# Side-chain changes in a minibinder against Rpo5

The target is DNA-directed RNA polymerase subunit Rpo5 from the DPANN group.

Target sequence: MEVLIKLLEHDLIPKHEILTPEGAEAVLKKYGVTRELMPQIKEKDPAIEEMKAKPGDIIKITRNNPVTGKSYYYRVVIEG

Starting binder sequence: SERAVKEFIYAVSYALDAIEAGNEKKAEKYLRQMARAGKKMSRNELRKLIKALKKILKFYGSNGEEVKKALEKLLQ

Predicted structure:
């Protein structure tokens, strides 16, 4: 039990990274969306508050699924 | 059992993927699968697993709240 939980904990913790301005524009272009259309995340959200992201930044979230592999999600930072 | 624990963890991972993708229908489906697997687990196994998952859910921030609430309900 504990060994299995510990191994899977490594896979379930998502990675958050603030995209460069160039990386952010590439994502917006790739998906054909504006920041206003993107899912949002508050700057003080516990998931990212230590990163000191600013409103307007785009956060790339990388998840590992033990069956399907990696998935990527994007959020725009808003005040709050 | 080890099989039930794996089913539980896989269901949680699929639920989190669905929540991150904004797919409420899939999220509900996988949270129900999570609950079914949890009922096959002993109370001690379930408590240990939920305690570990709550720590992981901190890294999900607000998106982890729906899963956290479902986990707490399962212990009631």
């Amino acid at each position: 039990m504990e060994v299995l939980i510990k191994l899977l904990e490594h896979d379930l913790i998502p990675k958050h990274e603030i995209l460069t301005p160039e990386g952010a524009e590439a994502v917006l272009k790739k998906y054909g969306v504006t920041r206003e259309l993107m899912p949002q995340i508050k700057e003080k959200d516990p998931a990212i508050e230590e990163m000191k992201a600013k409103p307007g930044d785009i956060i790339k979230i990388t998840r590992n699924n033990p069956v399907t592999g990696k998935s990527y999600y994007y959020r725009v930072v808003i005040e709050g | 059992s080890e099989r039930a624990v794996k089913e539980f963890i896989y269901a949680v991972s699929y639920a989190l993927d669905a929540i991150e993708a904004g797919n409420e229908k899939k999220a509900e489906k996988y949270l129900r699968q999570m609950a079914r697997a949890g009922k096959k687990m002993s109370r001690n196994e379930l408590r240990k697993l939920i305690k570990a998952l709550k720590k992981i859910l901190k890294f999900y921030g607000s998106n982890g709240e729906e899963v956290k609430k479902a986990l707490e309900k399962l212990l009631q």

All structures and binding effects described here are computational predictions, not laboratory measurements.

## Lys6His and Ser13Arg

Together, Lys6His and Ser13Arg are predicted to make the starting binder bind worse. In the binder's first helix, Lys6 originally rests against target Leu4, and Ser13 hydrogen-bonds to target Arg63 and Asn65. The mutant cannot be placed reliably on the target. A long, positive side chain probably fits poorly beside target Arg63, although neither change is tested alone.

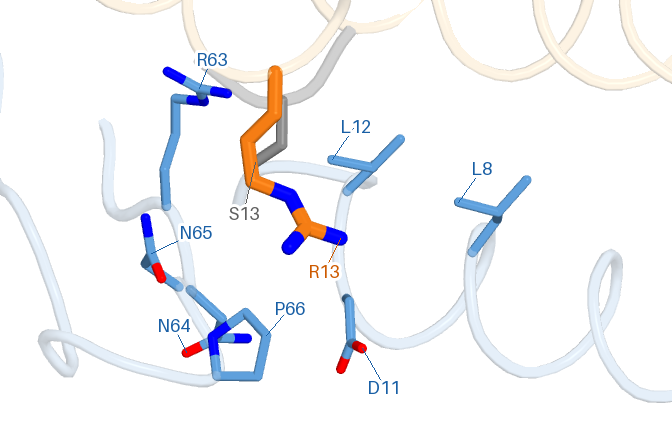
Ser13Arg near target Leu12, Arg63 and Asn65, with the old side chain in gray, the new one in orange and target residues in blue. Only one of the repeated predictions is pictured each time, with dashes for its possible hydrogen bonds; the text goes by what most predictions agree on, which may be fewer bonds.

## Val5Phe and Leu49Trp

The model reports essentially unaltered binding for Val5Phe with Leu49Trp. In the binder's third helix, Trp49 keeps leucine's contact with target Ile5 and also reaches Met1 and Leu8. Binder Phe5 still meets target Leu4, but both it and binder Glu45 lose target Met1. The larger rings seem to redistribute packing without a net gain, and the starting design remains the running best.

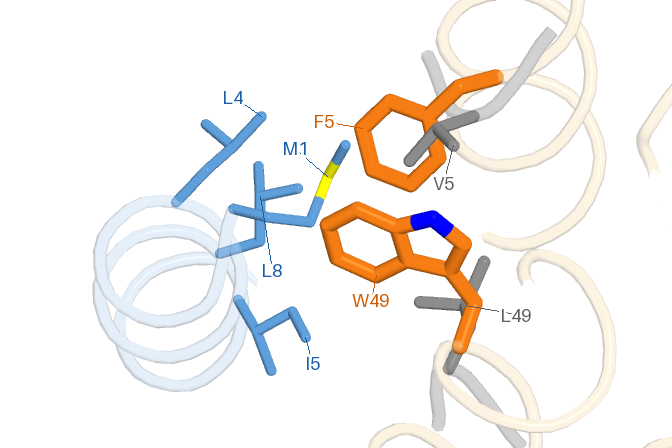
Val5Phe and Leu49Trp with target Met1, Leu4, Ile5 and Leu8.

## Glu20Leu

Think of Glu20Leu as a large upgrade to predicted binding. This first-helix position gives up a salt bridge to target Arg75 but retains its backbone hydrogen bond to that residue and its contact with target Tyr73. Leucine adds packing against target Ile61 and Arg63, while binder Asp17 gains a hydrogen bond to target Tyr73. Covering the nonpolar parts of these strand residues appears to be worth more than the charge pair. This mutant becomes the running best.

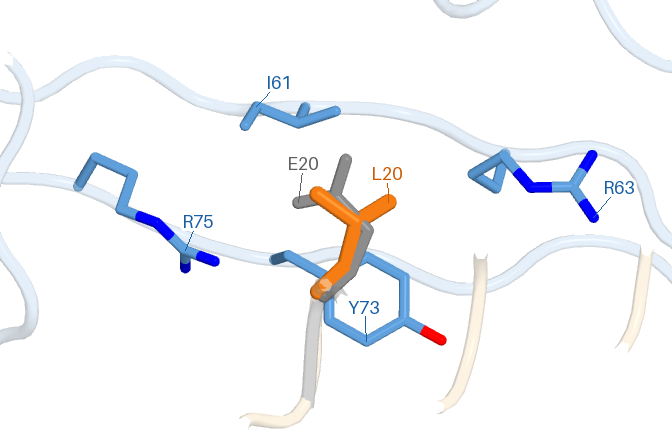
Glu20Leu with target Ile61, Arg63, Tyr73 and Arg75.

## Ser13Lys and Tyr60Ile

Swapping in Ser13Lys and Tyr60Ile is expected to leave a far weaker binder. In the running best, third-helix Tyr60 lies against target Pro14 and Arg63 and hydrogen-bonds to Arg63 and the Leu12 backbone. No dependable complex emerges for the mutant. Isoleucine lacks tyrosine's hydroxyl, and lysine brings positive charge to where binder Ser13 bonds to target Arg63, so either change could contribute.

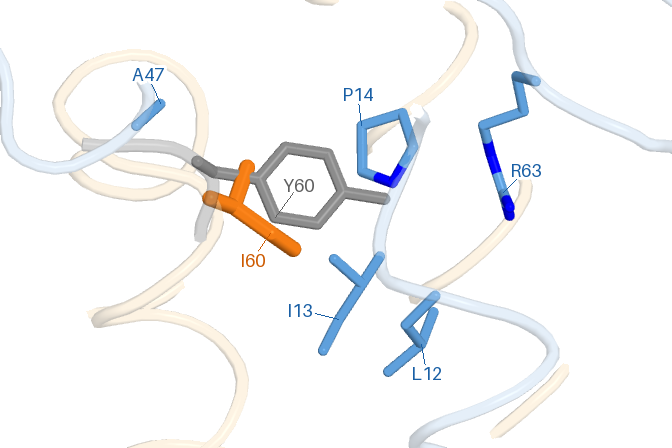
Tyr60Ile with target Leu12, Pro14 and Arg63.

## Asp17Leu

Modelled binding by the Asp17Leu mutant trails that of the running best by a wide margin. Binder Asp17, in the first helix, forms a salt bridge with target Arg63 and hydrogen bonds with target Asn65 and Tyr73. Leucine touches the same residues but makes none of these bonds. Binder Tyr10 and Tyr60 also lose packing against target Pro66 and Arg63, respectively. This site evidently needs a polar partner, even though leucine suits binder position 20, one turn away.

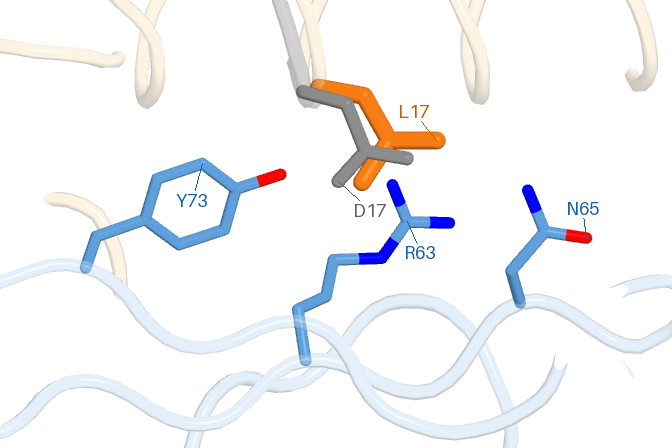
Asp17Leu with target Arg63, Asn65 and Tyr73.

## Tyr60Lys

Tyr60Lys amounts to a major predicted setback. The mutant has no trustworthy placement, so its contacts are unknown. Lysine removes the ring that covers target Pro14 and the hydroxyl available to target Arg63 and the Leu12 backbone, and it may also repel that arginine. As a lone change, it shows that binder position 60 matters in its own right.

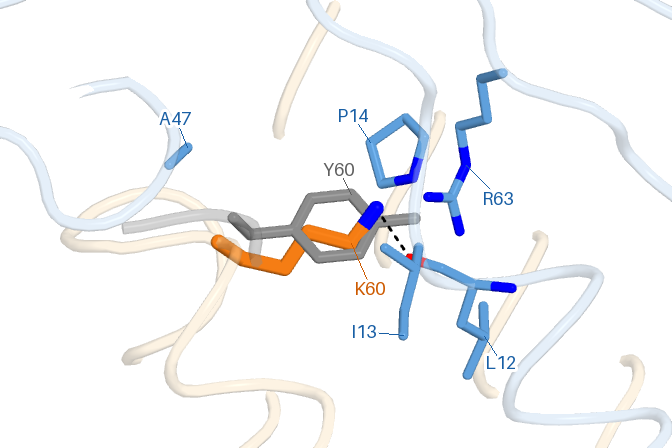
Tyr60Lys with target Leu12, Pro14 and Arg63.

## Ser62Gln

With Ser62Gln, the binder is predicted to bind much as before. This fourth-helix position loses its side-chain hydrogen bond to target Asp45 but keeps the backbone one, and binder Tyr14 gains contact with target Asn65. The serine hydroxyl thus seems dispensable. The change is not carried forward.

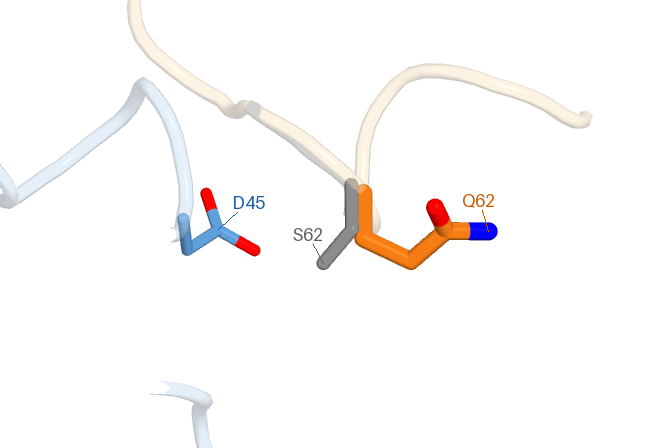
Ser62Gln with target Asp45.

## Tyr14Lys

For Tyr14Lys, the model returns roughly unchanged binding. Binder Tyr14 only grazes target Asn65, Val67 and Thr68, and lysine finds no lasting partner. Binder Tyr10 loses target Pro66, binder Ser13 its backbone bond to target Arg63, and binder Asp17 its bond to target Asn65. These particular contacts appear to be expendable, and the running best stands.

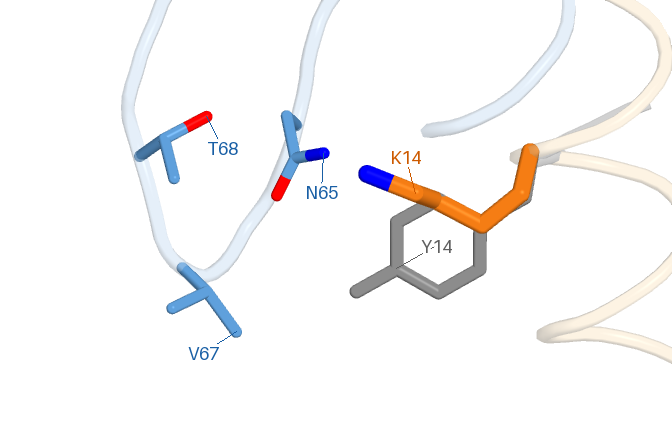
Tyr14Lys with target Asn65, Val67 and Thr68.

## Ile9Met and Asp17Ser

Ile9Met with Asp17Ser is best read as a steep downgrade to computed binding. Binder Met9 meets target Leu4 and Leu8 just as isoleucine does. Binder Ser17 hydrogen-bonds to target Arg63 but loses the salt bridge and the bonds to target Asn65 and Tyr73, while binder Tyr10 leaves target Pro66. The missing carboxylate is the likelier cause, in line with Asp17Leu, but methionine may share responsibility.

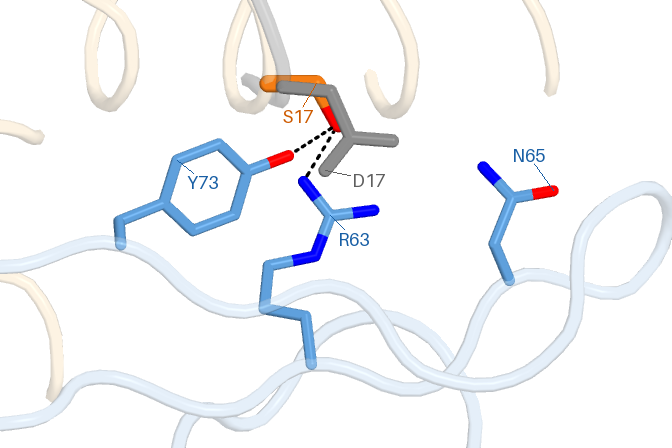
Asp17Ser with target Arg63, Asn65 and Tyr73.

## Ile9Met and Asn63Trp

Introducing Ile9Met and Asn63Trp yields a much weaker binder in the prediction. Binder Asn63, in the fourth helix, only skims target Ile61 and Arg75, whereas tryptophan settles against both and against target Ile41. Binder Met9 holds target Leu8 but loses Leu4. The contacts do not readily explain so large a drop, and added contact is clearly no guarantee of improvement.

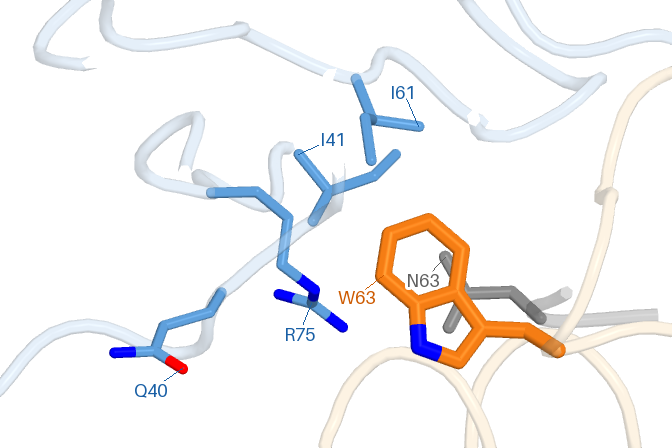
Asn63Trp with target Ile41, Ile61 and Arg75.

## Ser13Arg and Tyr60Ile

Predicted binding with Ser13Arg and Tyr60Ile falls far short of the running best. Binder Arg13 gains a salt bridge to target Asp11 and a bond to the target Asn64 backbone, but it forfeits serine's hydrogen bonds and sits near the like charge of target Arg63. Binder Ile60 touches only target Leu12. The new contacts apparently cannot make up for the disrupted network around target Arg63.

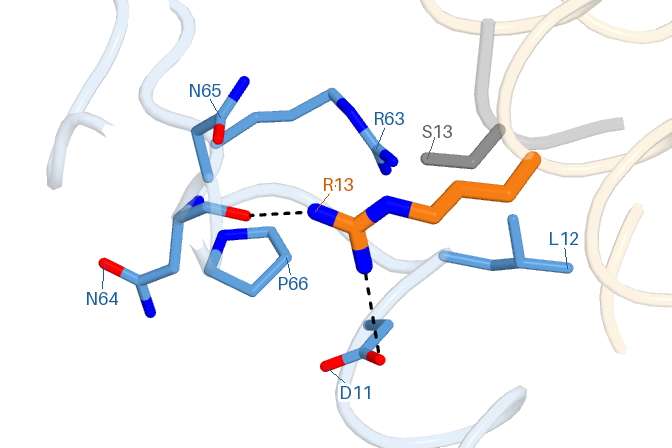
Ser13Arg with target Asp11, Arg63 and Asn64.

## Asp17Tyr and Ile56Asn

The computed result for Asp17Tyr with Ile56Asn is a severe setback. Tyrosine removes the charge that pairs with target Arg63. Asparagine puts a polar amide where binder Ile56, in the third helix, nestles against target Glu9, Leu12 and Ile13. Either loss could matter, but the mutant's position on the target is too uncertain to tell.

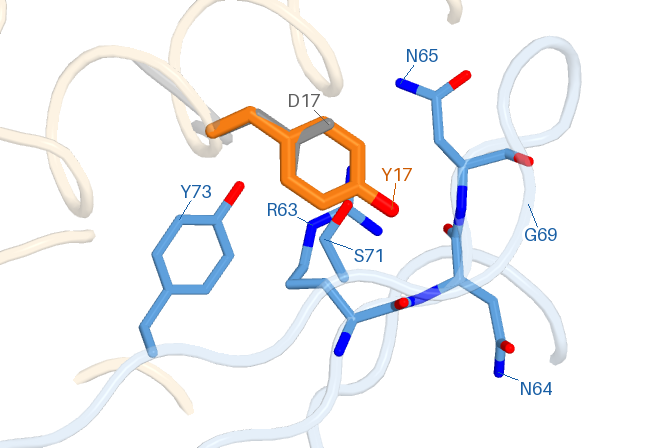
Asp17Tyr, with the mutant laid onto the earlier design's pose, near target Arg63, Asn65 and Tyr73.

## Leu20Ser

Leu20Ser is predicted to make the binder bind far worse. Serine retains the contact with target Tyr73 and the backbone bond to target Arg75, but no longer reaches target Ile61 or Arg63. Binder Asp17 also loses its bond to target Tyr73. Glutamate lacks the same contacts, which suggests that leucine's advantage comes from nonpolar packing and not merely from removing a charge.

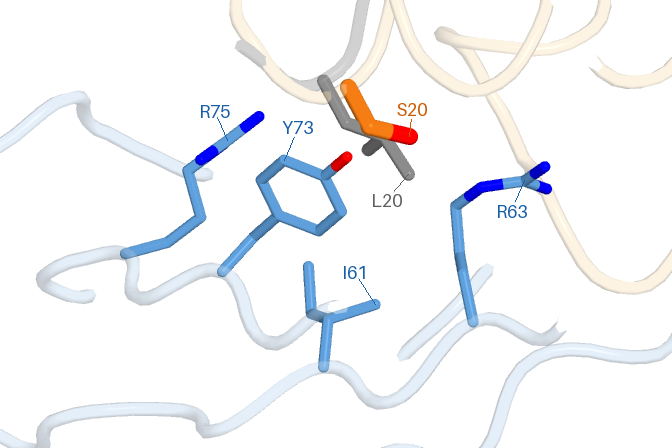
Leu20Ser with target Ile61, Arg63, Tyr73 and Arg75.

## Asp17Ser and Gly61Leu

The model indicates heavily impaired binding for Asp17Ser with Gly61Leu, and offers no reliable arrangement of the complex. Serine again removes the negative charge facing target Arg63. Binder Gly61 lies in a loop that brushes target Asp45, Pro46 and Ala47. Leucine might crowd this spot or strain the loop, but its separate effect is unknown.

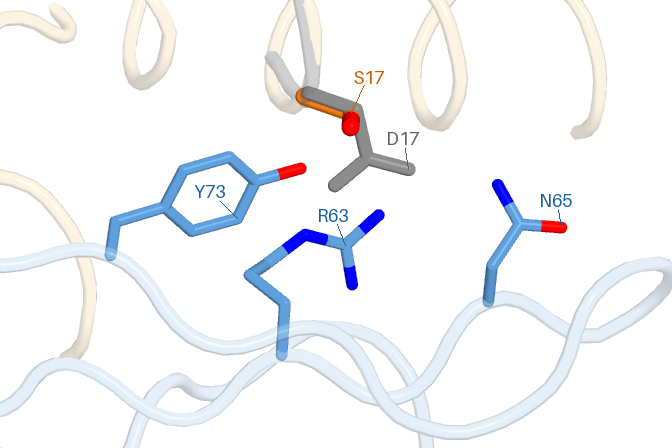
Asp17Ser, with the mutant superposed on the earlier design's pose, near target Arg63, Asn65 and Tyr73.

## Ile56Tyr and Ser62Asn

Ile56Tyr with Ser62Asn counts as a downgrade to predicted binding. Binder Tyr56 keeps target Glu9, Leu12 and Ile13 and adds Ile5, while binder Asn62 preserves the hydrogen bonding to target Asp45. Binder Asp17 loses its bond to target Tyr73. These contacts give no clear explanation, though the bulkier ring may fit less well against the target helix.

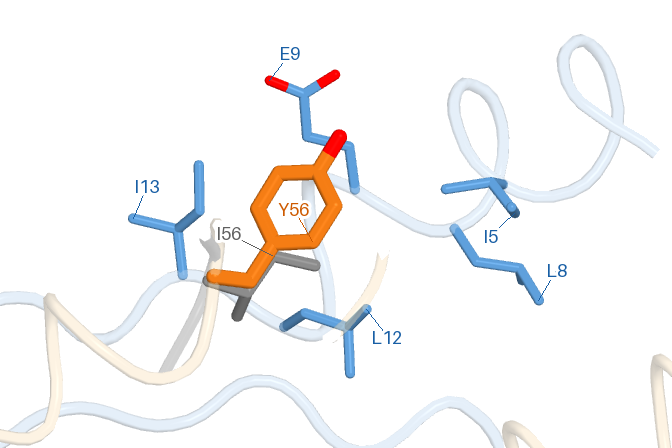
Ile56Tyr with target Ile5, Glu9, Leu12 and Ile13.

## Tyr14Met and Lys48Glu

Swapping in Tyr14Met and Lys48Glu is expected to give a stronger binder. Binder Met14 rests on target Thr68, which tyrosine scarcely reaches. In the third helix, binder position 48 trades a salt bridge with target Glu2 for packing against target Met1 and Ile5. Closer packing at either site may outweigh the losses, which include binder Tyr10's contact with target Pro66 and binder Asp17's bond to target Tyr73. Both changes join Glu20Leu in the running best.

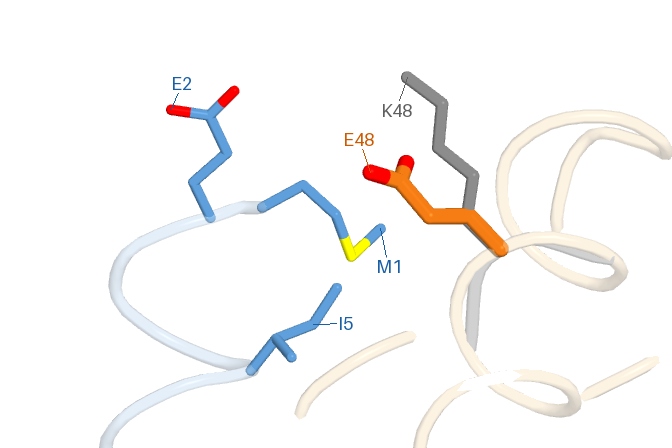
Lys48Glu with target Met1, Glu2 and Ile5.

## Gly22Leu and Glu45Asp

Computed binding with Gly22Leu and Glu45Asp surpasses that of the running best. In a binder loop, Leu22 reaches target Pro39, where glycine has no stable contact. Binder Asp45 touches target Met1 as glutamate does, and binder Ser13 loses its backbone bond to target Arg63. The new nonpolar contact is a plausible source of the gain, although the changes are not separated. Both are carried forward.

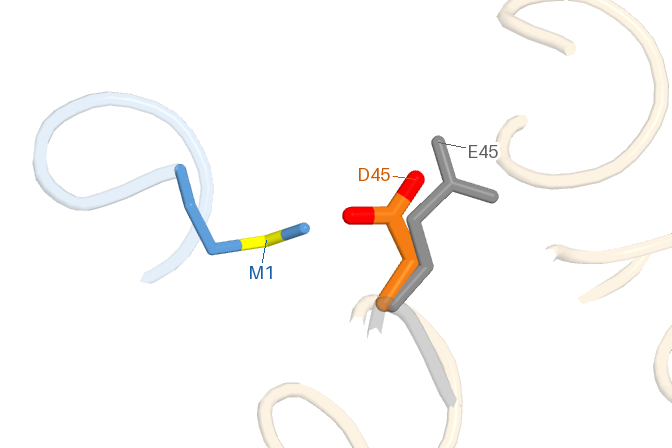
Glu45Asp with target Met1.

## Tyr10Gln

In the prediction, Tyr10Gln is a neutral change. Glutamine maintains tyrosine's contact with target Val67, and binder Ser13 recovers its backbone bond to target Arg63. An aromatic ring seems unnecessary against this target loop. The running best keeps Tyr10.

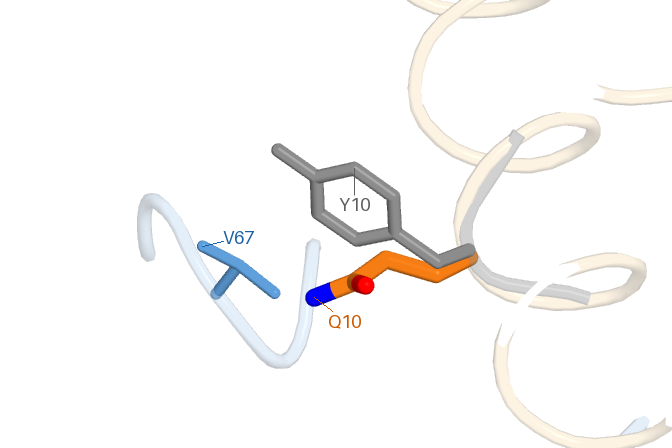
Tyr10Gln with target Val67.

## Phe59Tyr and Asn63Ser

Phe59Tyr and Asn63Ser make little difference to how well the binder is predicted to bind. Either ring at binder position 59 covers target Ile13 and Pro14, and binder Ser63 gives up only faint contacts with target Ile61 and Arg75. The useful packing seems to be preserved. Neither change is retained.

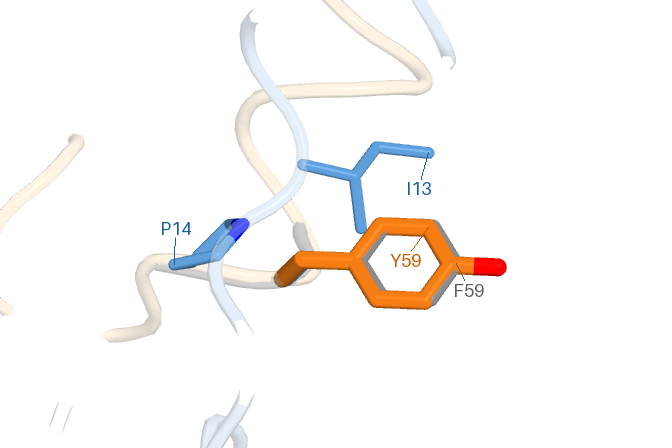
Phe59Tyr with target Ile13 and Pro14.

## The resulting design

The best design overall carries Tyr14Met, Glu20Leu, Gly22Leu, Glu45Asp and Lys48Glu. It is predicted to bind far better than the starting design, and its interface is modelled with confidence.

Final binder sequence: SERAVKEFIYAVSMALDAILALNEKKAEKYLRQMARAGKKMSRNDLRELIKALKKILKFYGSNGEEVKKALEKLLQ

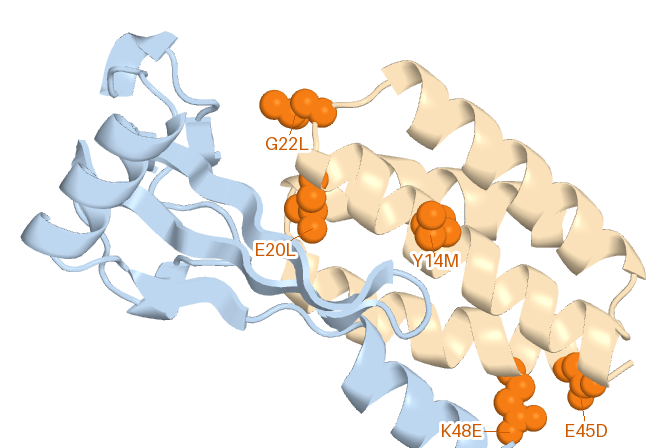
The whole final complex, with the target in pale blue, the binder in pale orange and side chains that differ from the start as orange spheres.

## What the predictions favor

The predictions favor a polar network around target Arg63, supplied by a small Ser13, a negatively charged Asp17 and a hydroxyl-bearing aromatic Tyr60 on the binder. Beside it, binder position 20 does best with nonpolar leucine covering target Ile61, Arg63 and Tyr73. Binder Ile9, Ile56 and an aromatic residue at 59 extend the packing along the target from Leu4 to Pro14. Binder Met14 with Glu48, and Leu22 with Asp45, are favored as pairs, while positions 10 and 62 tolerate glutamine.

The changes to avoid in the binder are removing the carboxylate at 17, placing a polar residue at 20 and replacing Tyr60. Long positive side chains at 13, methionine at 9 and replacements of Ile56 also fare poorly, though only tested alongside other changes. Extra bulk alone is not reliably rewarded, and the predictions prefer added nonpolar contact that leaves the side-chain partners of target Arg63 in place.